Mutating a minibinder against a RelE/ParE family toxin

The target is a type II toxin-antitoxin system RelE/ParE family toxin from Lachnospiraceae: MLNVDFYHKSNGECSVREYLDSLTPKLRTKMLRSIMLLEEFGTGLRMPYSGAIGDGIFELRSIVGNDITRVLYFFVEGNTAILTNGFTKKTQKTPAGKIKKANLYRTDYYMKNNSKE

Starting binder: MSEEEEKEALRELAEIFREIPGSRLAEKYARDAELAANGDSDYAYTFFRGMLDEAIKGEDPEEVQRQFREVLKANERARRRFLRLIERLRRRR

Predicted complex (target, then binder):
Amino acid sequence: MLNVDFYHKSNGECSVREYLDSLTPKLRTKMLRSIMLLEEFGTGLRMPYSGAIGDGIFELRSIVGNDITRVLYFFVEGNTAILTNGFTKKTQKTPAGKIKKANLYRTDYYMKNNSKE
Amino acid sequence: MSEEEEKEALRELAEIFREIPGSRLAEKYARDAELAANGDSDYAYTFFRGMLDEAIKGEDPEEVQRQFREVLKANERARRRFLRLIERLRRRR
Repeated sequence: MLNVDFYHKSNGECSVREYLDSLTPKLRTKMLRSIMLLEEFGTGLRMPYSGAIGDGIFELRSIVGNDITRVLYFFVEGNTAILTNGFTKKTQKTPAGKIKKANLYRTDYYMKNNSKE
Repeated sequence: MSEEEEKEALRELAEIFREIPGSRLAEKYARDAELAANGDSDYAYTFFRGMLDEAIKGEDPEEVQRQFREVLKANERARRRFLRLIERLRRRR
């Protein structure tokens, strides 16, 4: 099983928590289900629920009707995934700005935790 | 729900999952529910609060029951305790 945790900014703000709190209960529950699957299957979660989007960033997905909720994440040492940011878009393609933000948060995470992995 | 009622519910979830022997997933949920109750994990709190909200007030409250079905089906007593907890919380909300 994989550990999952939120990325927190230096001021304590948490983009993914705010995103999840902004969702309707139905959308939130379905994304929490996808997170449960990530915890259970770990790096083996490569099916329609998750995909690599480049440079070690992955996208967790949940679909309810026409809405696609998405949370970006990366892996760190210690069998852990760090969730960086989330968004809801009807398009299939991940917006470049969201990917850039996930990379910025990953860089900040490593700088603060001094992680080599 | 008051902060104390919420902590009590999360601790009861921890107890329920602890009744399921030989399940790594149940052990994880028990630990995480306790962390959430103690304010020790923002992630665990967000996870369990979201699941309880759907079970209590959601458009499809049975969806959360289905999501926990695999871990709960190994132990009928734990499953019944979980359902009673949800029923109690729905009446009080």

All structures here are predicted, and every outcome is computed from them rather than measured.

Q: The first trial makes Arg24Ser+Tyr43Phe+Thr46Ser in the binder. Arg24 grazes target Met1, Tyr43 covers target Val4, Asp5, Phe6 and Ile35 and hydrogen-bonds to target Glu39, and Thr46 meets target Phe6 and Leu20. What happens?

A: The calculation disfavors it, so the starting design stays. Phe43 keeps the packing but lacks the hydroxyl for the hydrogen bond, and Ser46 misses target Leu20. Either loss could matter.

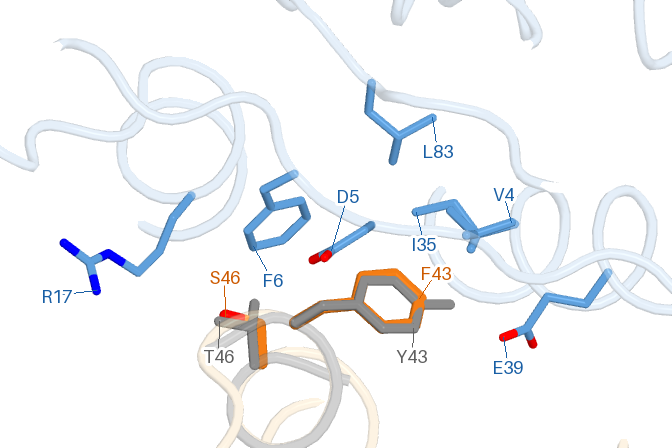
Tyr43Phe+Thr46Ser near target Phe6, Ile35 and Glu39, with old side chains gray, new ones orange and target residues blue. In every panel, a dashed line is a polar contact in that particular model; the text counts only contacts that most of the models share.

Q: Binder Lys28 forms a salt bridge with target Glu39, while Met51 and Gln67 both lean on target Met36. How does Lys28Ala+Met51Phe+Gln67Val fare?

A: It is strongly disfavored. No reliable complex emerges, so the missing positive charge is only one possible cause.

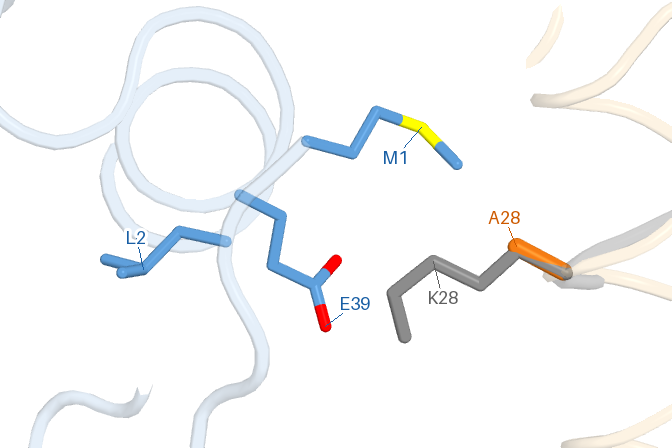
Lys28Ala, overlaid on the earlier pose, near target Met1 and Glu39.

Q: Binder Leu25, in helix 2, touches target Met1, and Gly50, in helix 3, hardly reaches target Arg28, Thr29 and Leu32. What does Leu25Arg+Gly50Phe do?

A: The calculation favors it, making it the best design so far. Arg25 adds a salt bridge to target Glu39 and a hydrogen bond to the backbone of target Met36. Phe50 nestles against target Leu20, Asp21, Arg28 and Leu32, probably filling space that glycine leaves empty. Both mutations may contribute.

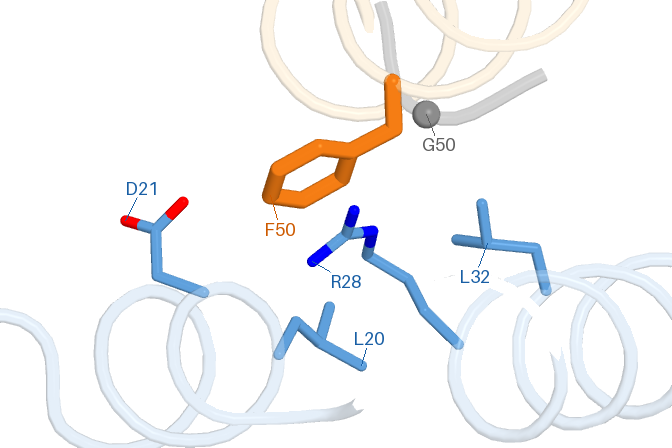
Gly50Phe among target Leu20, Asp21, Arg28 and Leu32.

Q: Binder Arg24 now rests on target Met1, and Tyr43 still covers the target strand from Val4 to Phe6. What about Arg24Pro+Tyr43Asn?

A: This pair is strongly disfavored, and its placement is uncertain. Proline may strain helix 2, and asparagine probably cannot replace the ring's broad surface.

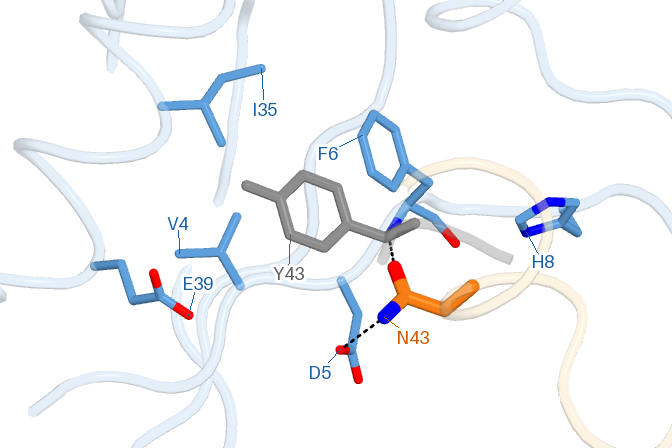
Tyr43Asn near target Val4, Phe6 and Glu39.

Q: Arg25Asn+Tyr43His+Glu70Pro replaces two binder partners of target Glu39, plus Glu70, which has no lasting target contact. What follows?

A: The calculation strongly disfavors it and finds no dependable arrangement. Weakened pairing with target Glu39 or a proline in helix 4 could be responsible.

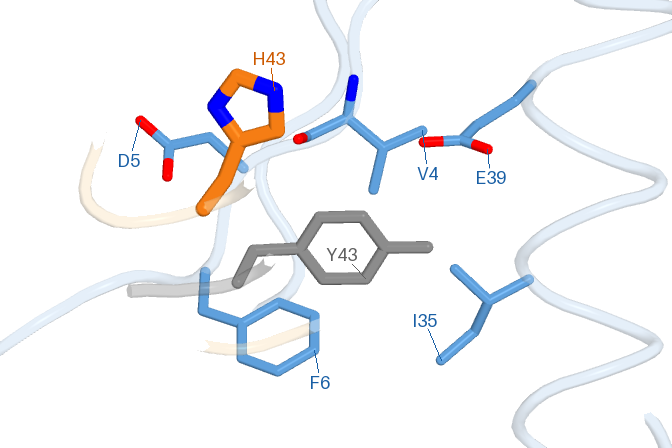
Tyr43His near target Phe6, Ile35 and Glu39.

Q: Binder Asp32 sits near the like charge of target Glu39, Arg24 touches target Met1, and Tyr43 covers the strand. How does Arg24Met+Asp32Lys+Tyr43Val compare?

A: It is heavily disfavored. Lys32 gains a salt bridge to target Glu39, but Met24 leaves the interface and Val43 loses target Val4, Ile35 and Glu39. The losses seem to outweigh the new pairing.

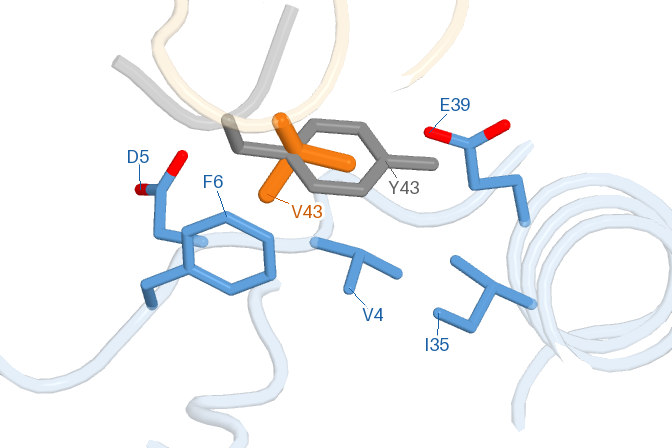
Tyr43Val near target Val4, Asp5 and Phe6.

Q: Binder Phe47 lies against target Leu32 and Met36, Phe50 against target Leu20 and Leu32, and Arg24 against target Met1. What comes of Arg24Pro+Phe47Gln+Phe50Asn?

A: The result is about even, and the mutations are not kept. Gln47 hydrogen-bonds to the backbone of target Leu32, and Asn50 to target Arg28 and Thr29, perhaps offsetting the lost rings. Pro24 is tolerated here, which casts suspicion on Tyr43Asn in their earlier pairing.

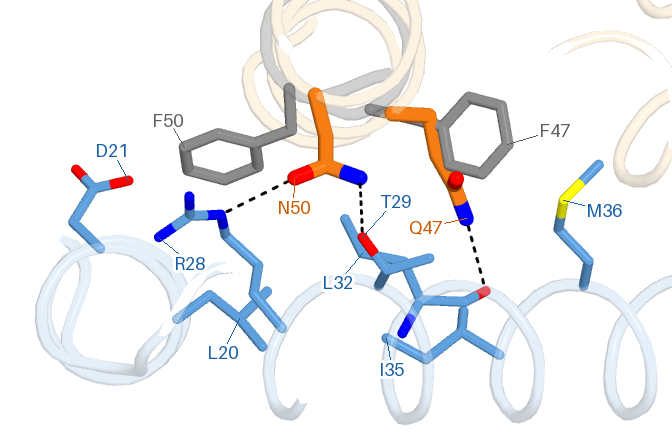
Phe47Gln+Phe50Asn near target Arg28, Thr29, Leu32 and Met36.

Q: Phe47Ile+Phe50Tyr+Glu70His changes the same two binder rings on target Leu32, along with the uninvolved Glu70. Does it matter?

A: The calculation has no clear preference, so nothing carries forward. Tyr50 keeps its packing and hydrogen-bonds to target Asp21, while Ile47 only brushes target Leu32. Gain and loss may cancel.

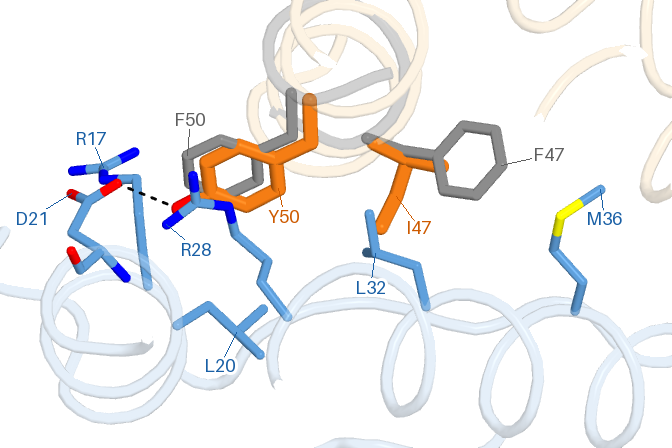
Phe47Ile+Phe50Tyr near target Asp21, Leu32 and Met36.

Q: Phe47Met+Phe50Asn+Val64Lys again replaces both rings, plus binder Val64, which skims target Thr29. Where does it land?

A: It is disfavored. Asn50 repeats its hydrogen bonds, but Met47 touches only target Met36, and Lys64 gains nothing. Without the backbone bond that Gln47 offers, the lost packing may go uncompensated.

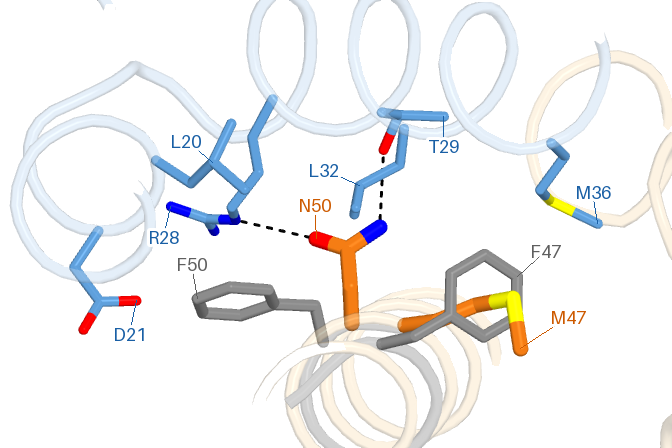
Phe47Met+Phe50Asn near target Arg28, Thr29 and Met36.

Q: Binder Arg25 engages target Met1, Met36 and Glu39, and Phe50 adjoins target Asp21. What is the effect of Arg25Leu+Phe50Tyr?

A: The calculation disfavors it. Tyr50 again bonds to target Asp21, but Leu25 holds no stable contact. Since Tyr50 also appears in a neutral trial, losing arginine is the likelier cause.

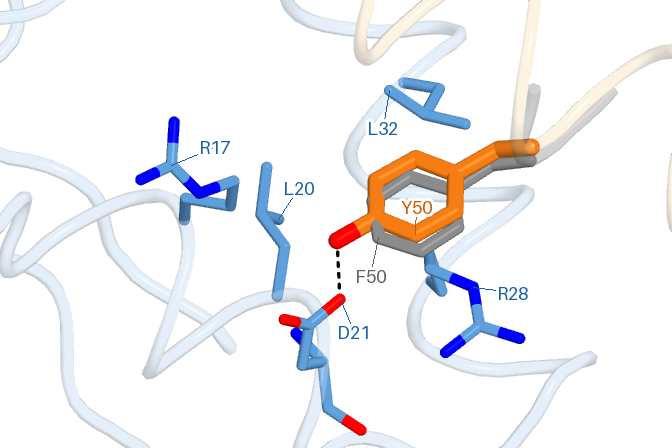
Phe50Tyr near target Leu20, Asp21 and Arg28.

Q: Arg24Met+Tyr43Asn+Phe50Gln alters the binder's contacts with target Met1, the strand and target Leu20, respectively. How is it judged?

A: It is strongly disfavored, with no trustworthy pose. Trading two rings for amides plausibly removes too much nonpolar surface.

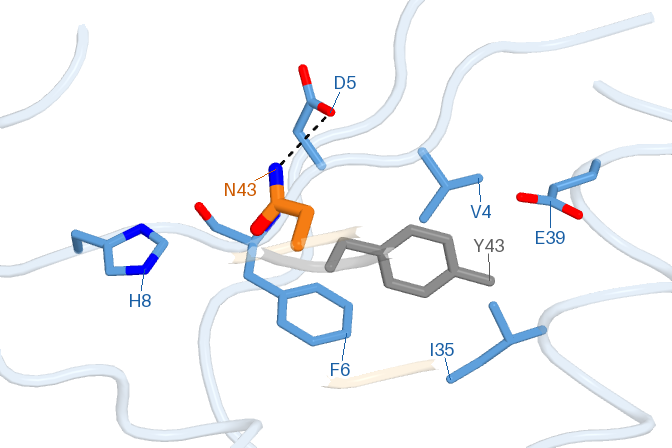
Tyr43Asn beside target Phe6, His8 and Ile35.

Q: Binder Arg24 touches target Met1, while Lys28 and Glu54 form salt bridges with target Glu39 and target Arg28, respectively. What does Arg24Glu+Lys28His+Glu54Gln bring?

A: The calculation disfavors it by a wide margin. His28 touches more residues and hydrogen-bonds to target Glu39, but both salt bridges vanish and Glu24 disengages. A less positive helix 2 probably suits target Glu39 and Glu40 poorly.

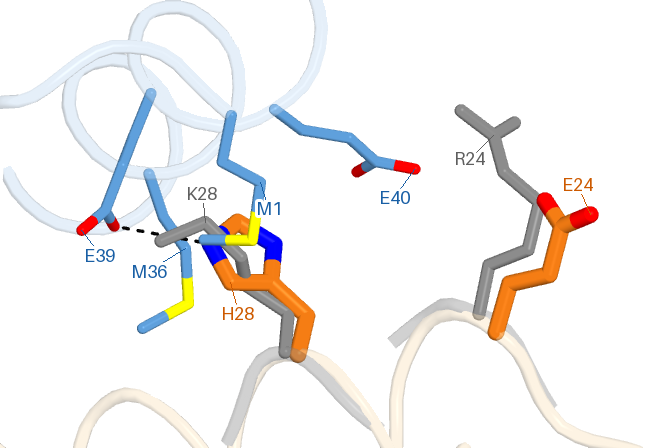
Arg24Glu+Lys28His near target Met1, Glu39 and Glu40, with the old binder overlaid on the new pose.

Q: Binder Tyr43 hydrogen-bonds to target Glu39, Arg24 meets target Met1, and Glu70 has no steady partner. How does Arg24Glu+Tyr43Lys+Glu70Gly do?

A: It is strongly disfavored. Lys43 forms a salt bridge with target Glu39 but loses target Asp5 and Ile35, and binder Arg25 gives up its own bridge to that glutamate. Charge seems a poor substitute for the ring.

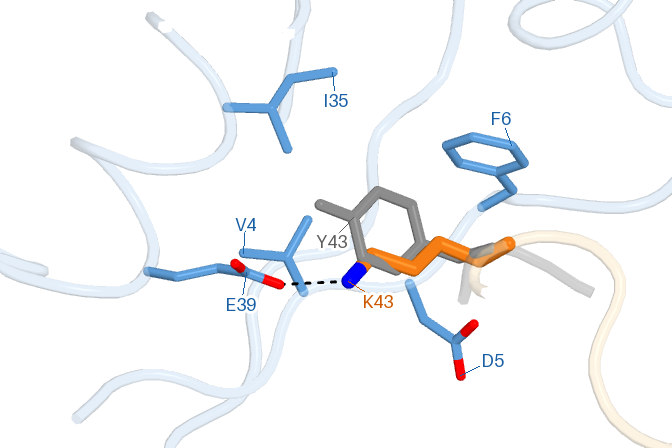
Tyr43Lys near target Val4, Phe6 and Glu39.

Q: Binder Tyr29, in helix 2, just grazes target Met36, and loop residues Glu59 and Asp60 have no regular target contact. What about Tyr29Trp+Glu59Asp+Asp60Ala?

A: This trial is favored by the calculation and becomes the best design so far. Trp29 settles against target Met36, and binder Pro61 now meets target Thr29. The larger ring may cover the methionine better, though the loop mutations could also help.

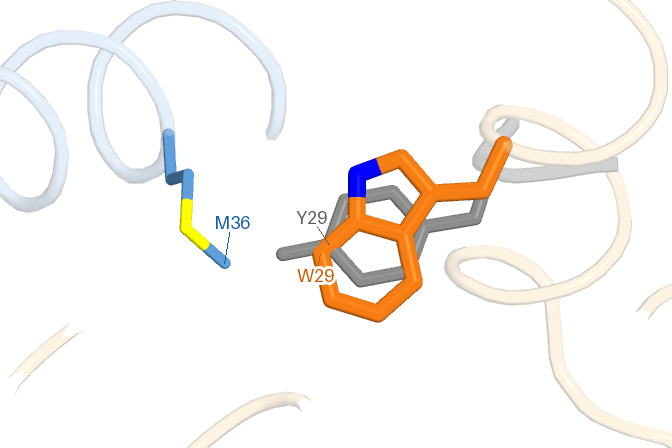
Tyr29Trp beside target Met36.

Q: In this design, binder Lys28 and Tyr43 both engage target Glu39, and Pro61 rests on target Pro25 and Thr29. What results from Lys28Arg+Tyr43Asp+Pro61Lys?

A: It is heavily disfavored and cannot be placed with confidence. Asp43 would remove the ring and put a negative charge near target Asp5 and Glu39, a plausible cause.

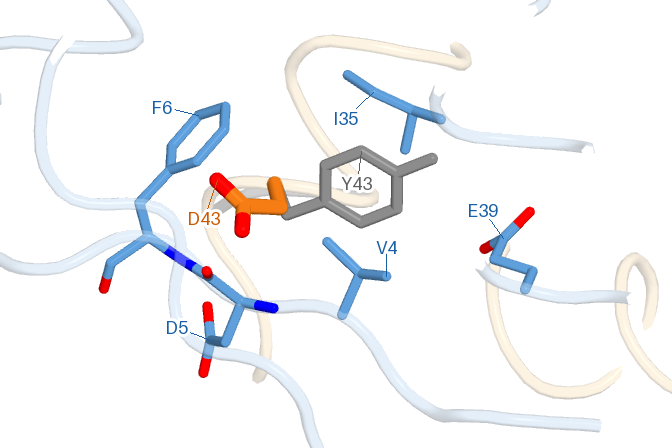
Tyr43Asp, overlaid on the earlier pose, near target Asp5 and Glu39.

Q: Binder Tyr43 covers the target strand, and Glu54 pairs with target Arg28. How does Tyr43Lys+Glu54Ile turn out?

A: The calculation strongly disfavors it. The binder shifts, with Lys43 bonding to target Asn3 and Glu39 but abandoning the ring's packing, and Ile54 finding no partner. Losing two anchors may explain the movement.

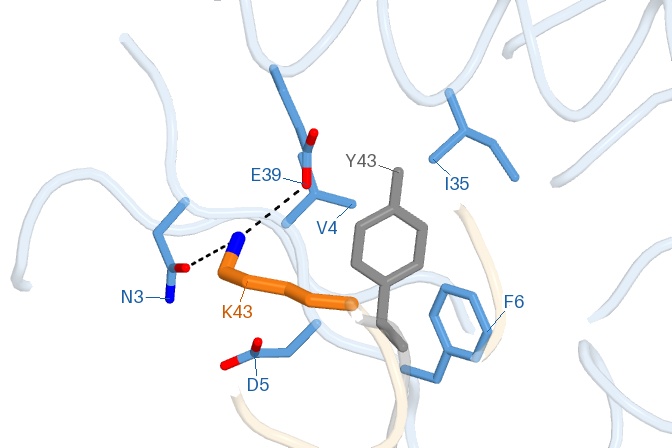
Tyr43Lys near target Asn3, Phe6 and Glu39.

The best design overall carries Leu25Arg+Tyr29Trp+Gly50Phe+Glu59Asp+Asp60Ala and is strongly favored over the start by the calculation: MSEEEEKEALRELAEIFREIPGSRRAEKWARDAELAANGDSDYAYTFFRFMLDEAIKGDAPEEVQRQFREVLKANERARRRFLRLIERLRRRR

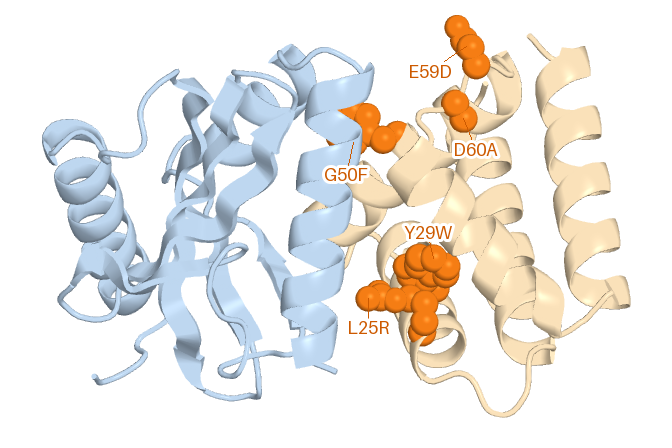
The final complex, with the target pale blue, the binder pale orange and the mutated side chains as orange spheres.

The predictions favor a tyrosine at binder position 43, spanning the target strand and Ile35 while hydrogen-bonding to target Glu39. Every trial replacing it is disfavored, least severely the one with phenylalanine, although none changes it alone. They also favor positive side chains at binder positions 25 and 28 near the target's Glu39 and Glu40, and a large ring at 29 over target Met36.

At binder position 50, the favored designs fill the space by target Leu20 and Leu32 with phenylalanine. Hydrogen-bonding alternatives there, combined with changes at 47, at best break even. Binder Asp42, Arg49, Glu54 and Glu63 add salt bridges to target Arg17, Asp21, Arg28 and Lys30, respectively. For predicted binding, avoid small or charged residues at position 43, and avoid stripping positive charge from positions 25 and 28.